# Reworking an antibody Fv against a Gigasporaceae protein

The target was 9097_t:CDS:1, a protein from the fungal family Gigasporaceae, and the sequence used may be just one domain of it.

Target sequence: MTDPTLYSDKFITVTSKNLIIKNYYFPFAGSLTIPLTEIDSVDNAEDLNLWMLSMKEWGMGLSNIWFALDFTRSFLPKDKIGIVTVKNGWIRKGFSVKDVAGIDTLKSAWRDNADNQ

Starting antibody Fv: VH: QVQLQQSGPGLVKPSQTLSLTCGISGDSVSSSGYIWNWLRQSPSRGLEWLGRTAYIGFWLNDYAVSMKSRITINPDTSRNQFSLQLNSVTPEDTAVYYCARTDFDFLLGRMSGIDVWGRGTLVTVSS VL: QSVLTQPPSASGTPGQRVTISCSGSSSVNDRYNVNWYQQVPGKPPKLLIYYNDKRPSGVSDRFSGSKSGTSASLAISGLQSEDEADYYCEAMDRRNGGQVFGGGTKLTVL

Backbone model:
């Protein structure tokens, strides 16, 4: 009732209040849940002009980005690779989406929480 | 209770390397959930963060942009310490140097405040 | 370009409430949580407030923090002579992950 799902795929779920990144933690593939109110930025790899060698299938890349598991990430277009930072965050969070609408939905839900809350 | 014990020379000549060590009691330098910092304070520049090291399954370091070319922070797990080396010092590096601990939410990768501070070491850079 | 601006001084009389402001210079997307430190002369800083408004264990509830937009405030209620100290705000620079401190506020208890 209080936190409806707005987008879901095999990599992430976006609700009205949370981003859930699946298969984030090595080695047990636990999920990371981030309240939208704690998000500082949402970008894609194209926006950040990330070099493909700076990204990993799972784990720490070259730019303090920990990537959730996706064995296919090296074949994805950069606009299907999301990067999230949290307030006071040291470790940035990388993930894939099946559809660019996943990142667009996340940005929209995040802005609704930041602007009105 | 966690305590930080600083050591190192209080006088360094220009162009030499400033070297300080911070010993940790009551915690491990490799404990998850903590970040180990160096900072300094001078009348002209106030409080400045210099850099950090933390163990998160491997060692991750991060340095202030202004210091990156001159600074090294090294953990030493066998002695339970972490050190600061600042190369090519000038009189503008004269300051009280602090080692300090930040509480780190490992699950979110988020830093809280700097909650434990060493007593400080005045380092004077002078000929 | 991240700079945290504090007034250089503040004053109050015992029992009063005093606030100290901290504002960030424009890094336009700089949505940061602010920490506050007290420094008594001759001692290292002491953490008073983290994440804008949370107190560590052992810090008096006379100290409180708040943030509205890009401006943060530390409030000290029931002012006491031992509150005479320097107060610093601190936040992370979003662009590079470094910590930035305000210039400090010297609080005088009259």
């Amino acid at each position: 009732m209080t936190d409806p799902t707005l987008y879901s795929d095999k990599f992430i779920t976006v609700t009205s209040k949370n981003l859930i990144i699946k298969n984030y933690y090595f080695p047990f593939a636990g999920s990371l849940t981030i309240p939208l109110t704690e998000i500082d930025s949402v970008d894609n790899a194209e926006d950040l002009n990330l070099w493909m060698l700076s990204m990993k299938e799972w784990g720490m890349g070259l730019s303090n980005i920990w990537f959730a598991l996706d064995f296919t990430r090296s074949f994805l277009p950069k606009d299907k690779i999301g990067i999230v930072t949290v307030k006071n965050g040291w470790i940035r969070k990388g993930f894939s989406v099946k559809d660019v609408a996943g990142i667009d939905t996340l940005k929209s839900a995040w802005r609704d929480n930041a602007d009105n809350q | 209770q966690v305590q930080l014990q600083q050591s190192g020379p209080g006088l360094v000549k220009p162009s030499q390397t400033l070297s300080l060590t911070c010993g940790i009691s009551g915690d491990s330098v490799s404990s998850s959930g903590y970040i180990w910092n160096w900072l300094r304070q001078s009348p002209s520049r106030g409080l400045e963060w210099l850099g950090r090291t933390a163990y998160i399954g491997f060692w991750l370091n991060d340095y202030a942009v202004s210091m990156k070319s001159r600074i090294t922070i090294n953990p030493d797990t066998s002695r339970n310490q972490f050190s600061l080396q600042l190369n090519s010092v000038t009189p503008e590096d004269t300051a009280v140097y602090y080692c300090a601990r930040t509480d780190f939410d490992f699950l979110l990768g988020r830093m809280s405040g700097i909650d434990v501070w060493g007593r400080g070491t005045l380092v004077t850079v002078s000929s | 370009q991240s700079v945290l601006t504090q007034p250089p001084s503040a004053s109050g009389t015992p029992g009063q409430r005093v606030t100290i402001s901290c504002s960030g210079s424009s890094s336009v997307n700089d949505r940061y949580n602010v920490n506050w430190y007290q420094q008594v002369p001759g001692k290292p800083p002491k953490l008073l407030i983290y994440y804008n408004d949370k107190r560590p264990s052992g810090v008096s509830d006379r100290f409180s923090g708040s943030k509205s937009g890009t401006s943060a405030s530390l409030a000290i209620s029931g002012l006491q002579s031992e509150d005479e100290a320097d107060y610093y705000c601190e936040a992370m620079d979003r662009r590079n992950g470094g910590q930035v401190f305000g210039g400090g506020t010297k609080l005088t208890v009259l």

The site centred on a target loop running from K87 to I91, with Y25, E38, M60, W66 and K93 nearby. Residues are numbered sequentially along each chain, not by an antibody convention. All structures and binding effects here were computed, not measured. Each round was compared with the best design so far, called the reference.

## The heavy-chain CDR-H2 and CDR-H1 loops

Round 1 made the heavy-chain change I56S in CDR-H2, where isoleucine only grazed target M60 and I91. The predicted effect on affinity was strongly detrimental, and no reliable binding pose emerged. Such faint contacts hardly explain the loss, though isoleucine may have supported the loop's shape.

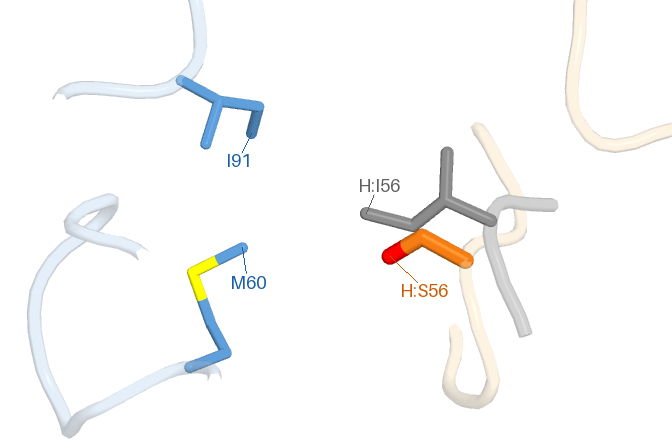
Heavy-chain I56S near target M60 and I91, with the old side chain gray, the new one orange and target residues blue. Throughout, dashed lines are the polar contacts of just the one model drawn; some don't hold up in repeat predictions, and the text doesn't count them.

Round 2 tried heavy-chain I35W in CDR-H1, replacing a side chain that rested against target W90. The computed verdict was severely destabilizing for binding. The variant could not be placed with confidence, perhaps because a bulky indole did not fit among the residues already surrounding W90.

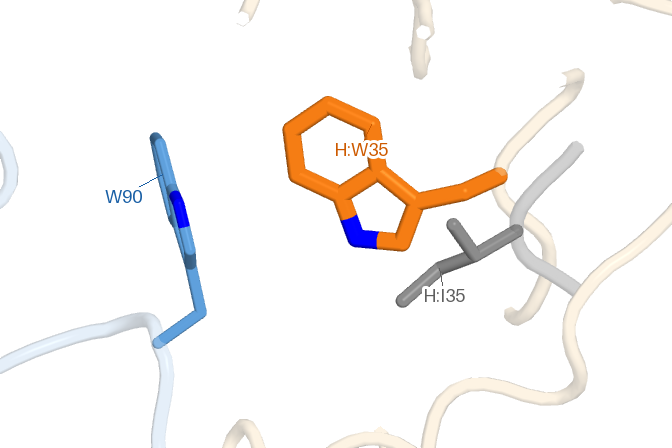
Heavy-chain I35W beside target W90.

## The light-chain CDR-L3 loop

Round 3 introduced light-chain R94N, where arginine had brushed target S41. Compared with the reference, the variant showed essentially no change in predicted affinity. Asparagine made a hydrogen bond to target D40, which apparently offered no net advantage, so arginine stayed.

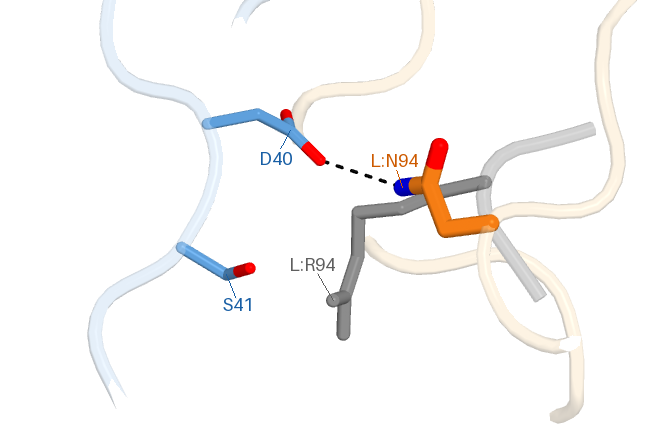
Light-chain R94N with target D40 and S41.

Round 4 brought light-chain G97F, at a glycine with no consistent target contact. The expected effect on affinity was beneficial, and this became the reference. The new ring lay against target N64, W90 and R92, probably filling space that glycine had left empty. Elsewhere, heavy-chain L107 gained packing on target Y25, and light-chain R31 on target D40.

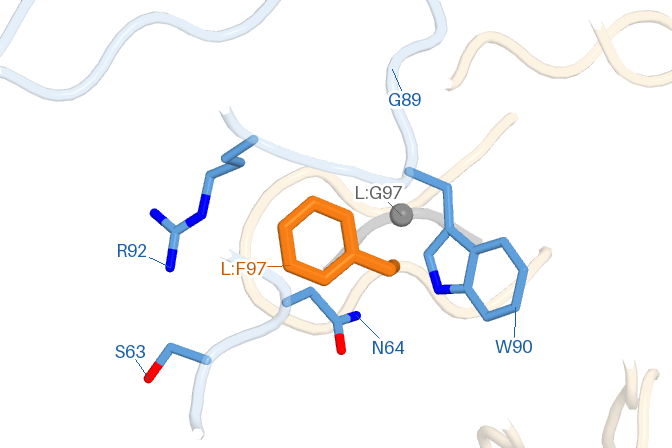
Light-chain G97F among target S63, N64, G89, W90 and R92.

## Around the target's central loop

Round 5 tested heavy-chain R52W in CDR-H2, another position that lay against target W90. The change was modelled as heavily destabilizing for binding and was dropped. No trustworthy pose was found. Arginine combines a flexible stalk with a positive charge that suits aromatic rings, and a rigid tryptophan may have been unable to take over that role.

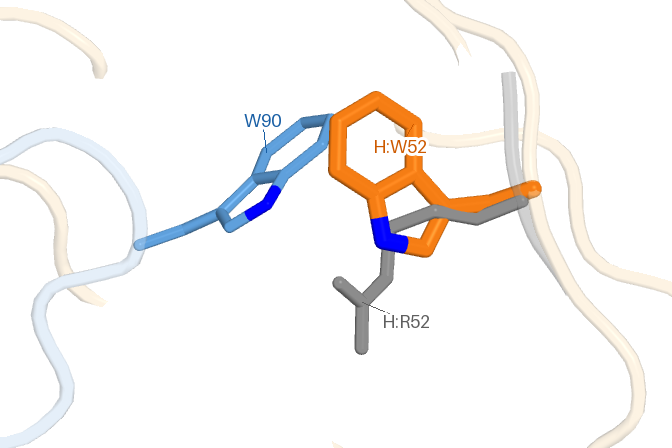
Heavy-chain R52W beside target W90, with the variant overlaid on the earlier design's pose.

Round 6 paired heavy-chain R110H in CDR-H3 with light-chain Y51N in CDR-L2. The arginine had formed a salt bridge with target E38, hydrogen-bonded to the K87 backbone and leaned on K87 and N88, while the tyrosine also touched N88. Against the reference, the pair showed a loss of predicted affinity and was discarded.

Histidine hydrogen-bonded to E38 and contacted V86, but the salt bridge was gone, and the new asparagine made no lasting contact. Hydrogen bonds from heavy-chain G109 to target I91 and from light-chain N33 to target N88 also disappeared. Losing the charge pair and losing the aromatic cover were both plausible causes, and this round could not separate them.

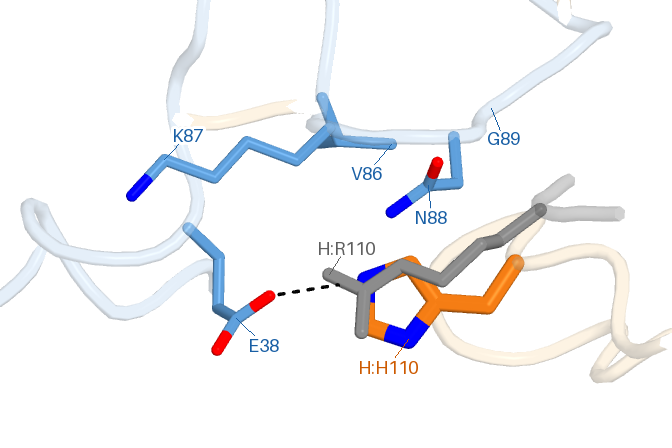
Heavy-chain R110H with target E38, V86, K87, N88 and G89.

Round 7 made heavy-chain M111L in CDR-H3. Methionine had packed against target W90 and shared a backbone hydrogen bond with N88. No real effect on affinity was expected, so methionine remained. Leucine preserved both interactions, suggesting that a similarly sized hydrophobic side chain could do the same job.

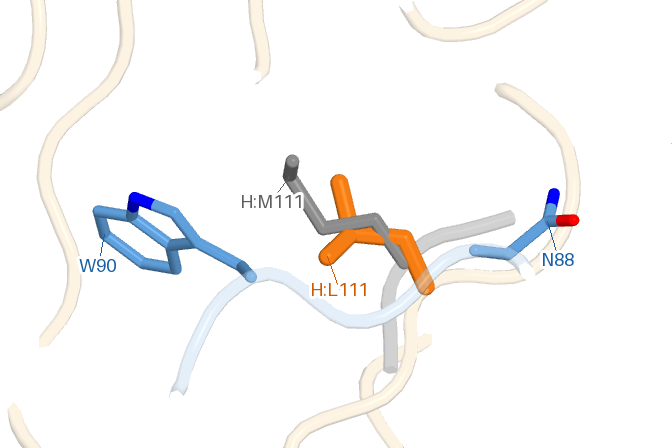
Heavy-chain M111L with target N88 and W90.

Round 8 tried heavy-chain G109L, at a glycine whose backbone hydrogen-bonded to the backbone of target W90 and I91. The computed verdict was destabilizing for binding, and glycine was retained. Leucine touched I91, but the backbone bonds vanished, as did the packing of heavy-chain L107 on target Y25. Glycine probably allowed a close approach of the main chains that a larger residue obstructed.

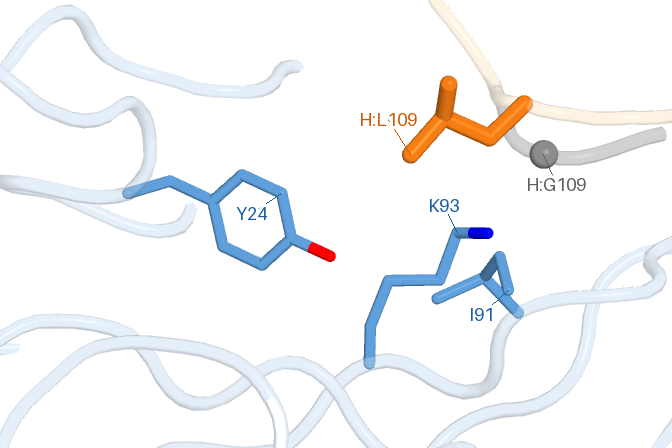
Heavy-chain G109L near target Y24, I91 and K93.

## The light-chain CDR-L1 loop

Round 9 introduced light-chain N33L, replacing an asparagine that both hydrogen-bonded to target N88 and sat against it. Relative to the reference, the variant gained predicted affinity and took its place. Leucine kept the packing without the hydrogen bond. Nonpolar cover may have been worth more here, since burying an amide means stripping away its water.

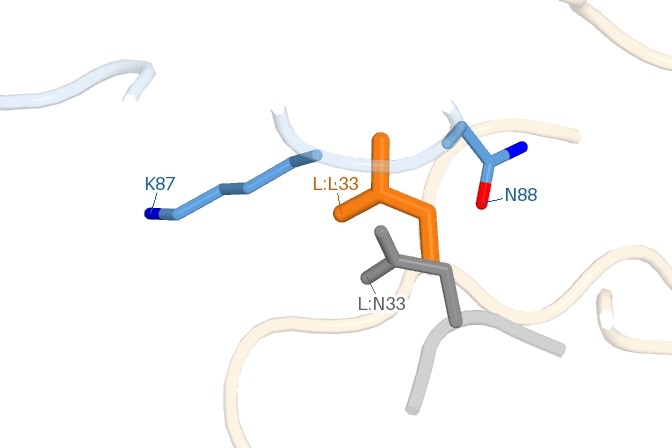
Light-chain N33L beside target K87 and N88.

Round 10 changed that leucine, which rested on target N88, with light-chain L33V. The modelled effect on affinity was negligible, and leucine was carried forward. Valine contacted both K87 and N88, consistent with nonpolar character mattering more than exact length.

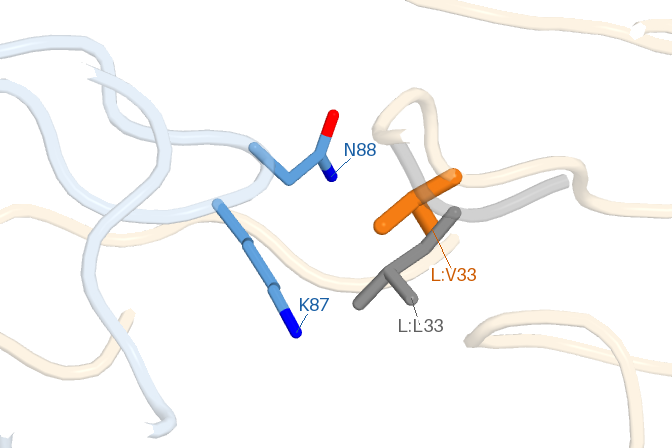
Light-chain L33V beside target K87 and N88.

## CDR-H3, CDR-L3 and their neighbours

Round 11 combined heavy-chain I35L with light-chain F97L. Both original residues had touched target W90, and the phenylalanine also reached R92. Together the changes were predicted to be strongly destabilizing for binding, so neither was kept. Heavy-chain L35 still met W90, whereas light-chain L97 held only R92. The missing ring may have mattered, but so may the altered branching at heavy-chain position 35.

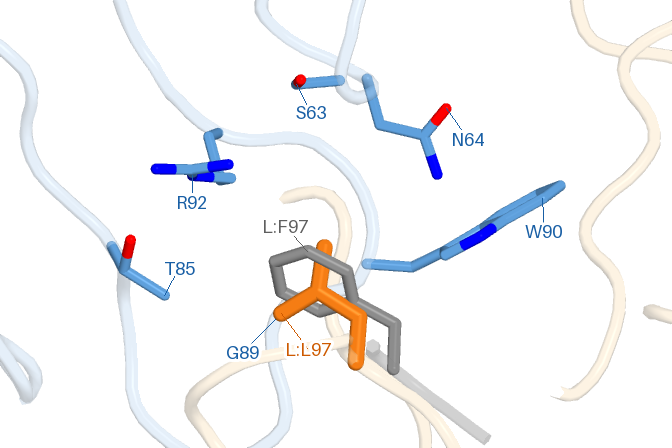
Light-chain F97L among target S63, N64, T85, G89, W90 and R92.

Round 12 joined heavy-chain R52V and L108N. The arginine had lain against target W90, and the leucine's backbone had hydrogen-bonded to target K93. Compared with the reference, this variant showed a large loss of predicted affinity and was set aside. It yielded no dependable pose. The result fitted a need for arginine at position 52, as round 5 had suggested, although the polar replacement at 108 could also have been responsible.

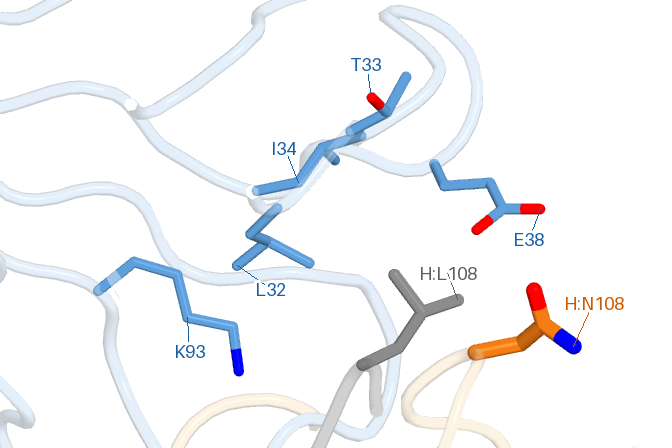
Heavy-chain L108N near target L32, T33, I34, E38 and K93, with the variant overlaid on the earlier design's pose.

Round 13 paired heavy-chain R110K with light-chain M92Y in CDR-L3. Arginine had made its salt bridge to target E38, bonded to the K87 backbone and touched N88, while methionine covered target N88 and G89. The predicted effect on affinity was beneficial, and both changes entered the reference.

Lysine kept the salt bridge and lay along K87 and N88, without the backbone bond. Tyrosine kept methionine's contacts and added a hydrogen bond to the G89 backbone. Light-chain R94 also settled against target D40, and light-chain F97 against target S63 and N64, while heavy-chain D62 lost its packing on W90. Adding a bond while preserving the charge pair may have helped, but neither change could be credited alone.

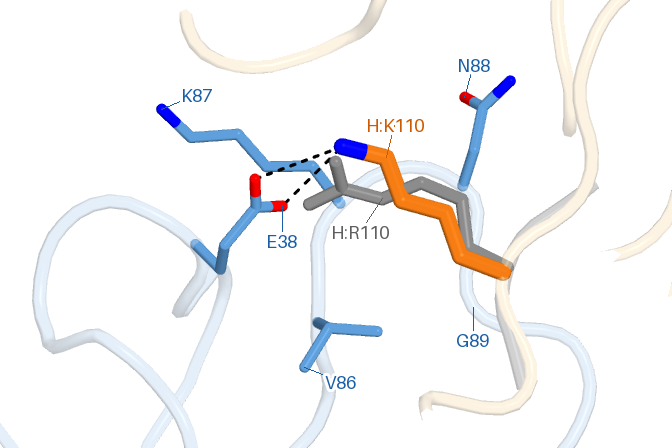
Heavy-chain R110K with target E38, V86, K87, N88 and G89.

Round 14 tested heavy-chain L107Y in CDR-H3, where leucine touched target Y25 and bonded to it through the backbone. The computed verdict was about neutral for binding, so leucine stayed. Tyrosine kept those interactions, reached target L32 and hydrogen-bonded to the T33 backbone, and heavy-chain L108 gained contact with target E38. Why these additions brought no clear benefit was not evident.

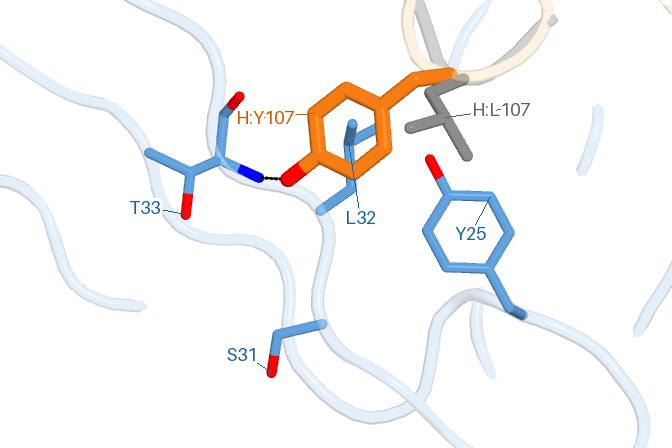
Heavy-chain L107Y with target Y25, S31, L32 and T33.

## The whole interface

The best design came from round 13 and carried heavy-chain R110K with light-chain N33L, M92Y and G97F. It was predicted to bind far better than the starting Fv, with a confidently modelled interface.

Final design: VH: QVQLQQSGPGLVKPSQTLSLTCGISGDSVSSSGYIWNWLRQSPSRGLEWLGRTAYIGFWLNDYAVSMKSRITINPDTSRNQFSLQLNSVTPEDTAVYYCARTDFDFLLGKMSGIDVWGRGTLVTVSS VL: QSVLTQPPSASGTPGQRVTISCSGSSSVNDRYLVNWYQQVPGKPPKLLIYYNDKRPSGVSDRFSGSKSGTSASLAISGLQSEDEADYYCEAYDRRNFGQVFGGGTKLTVL

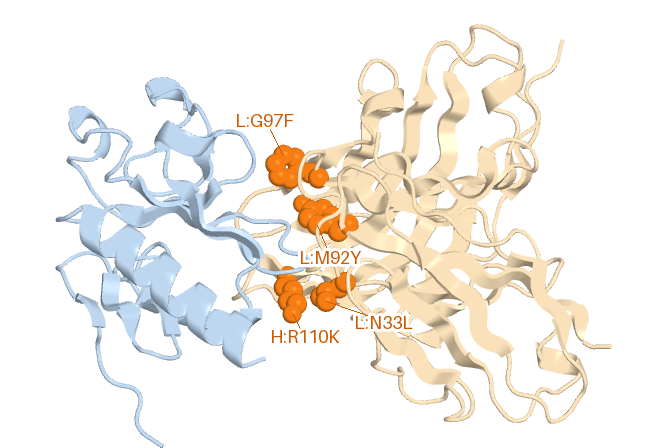
The final complex, with the target pale blue, the binder pale orange and side chains that differ from the start as orange spheres.

The predictions favored enclosing target W90 with heavy-chain I35, R52, A54, L60, F104 and M111, where leucine could also serve at 111. They favored keeping heavy-chain I56, and glycine at heavy-chain 109 so that CDR-H3 could bond to the target's backbone. A positive residue at heavy-chain 110 appeared to suit target E38.

On the light chain, they favored leucine or valine at 33 against target N88 and phenylalanine at 97 near target S63 and N64. Tyrosine at 92, beside target G89, was supported only together with heavy-chain K110. Light-chain R31 and R94 ended in salt bridges with target D40, though their value was not established.

The predictions argued against tryptophan at heavy-chain 35 or 52, serine at 56 and leucine at 109, and against assuming that extra contacts alone would tighten binding.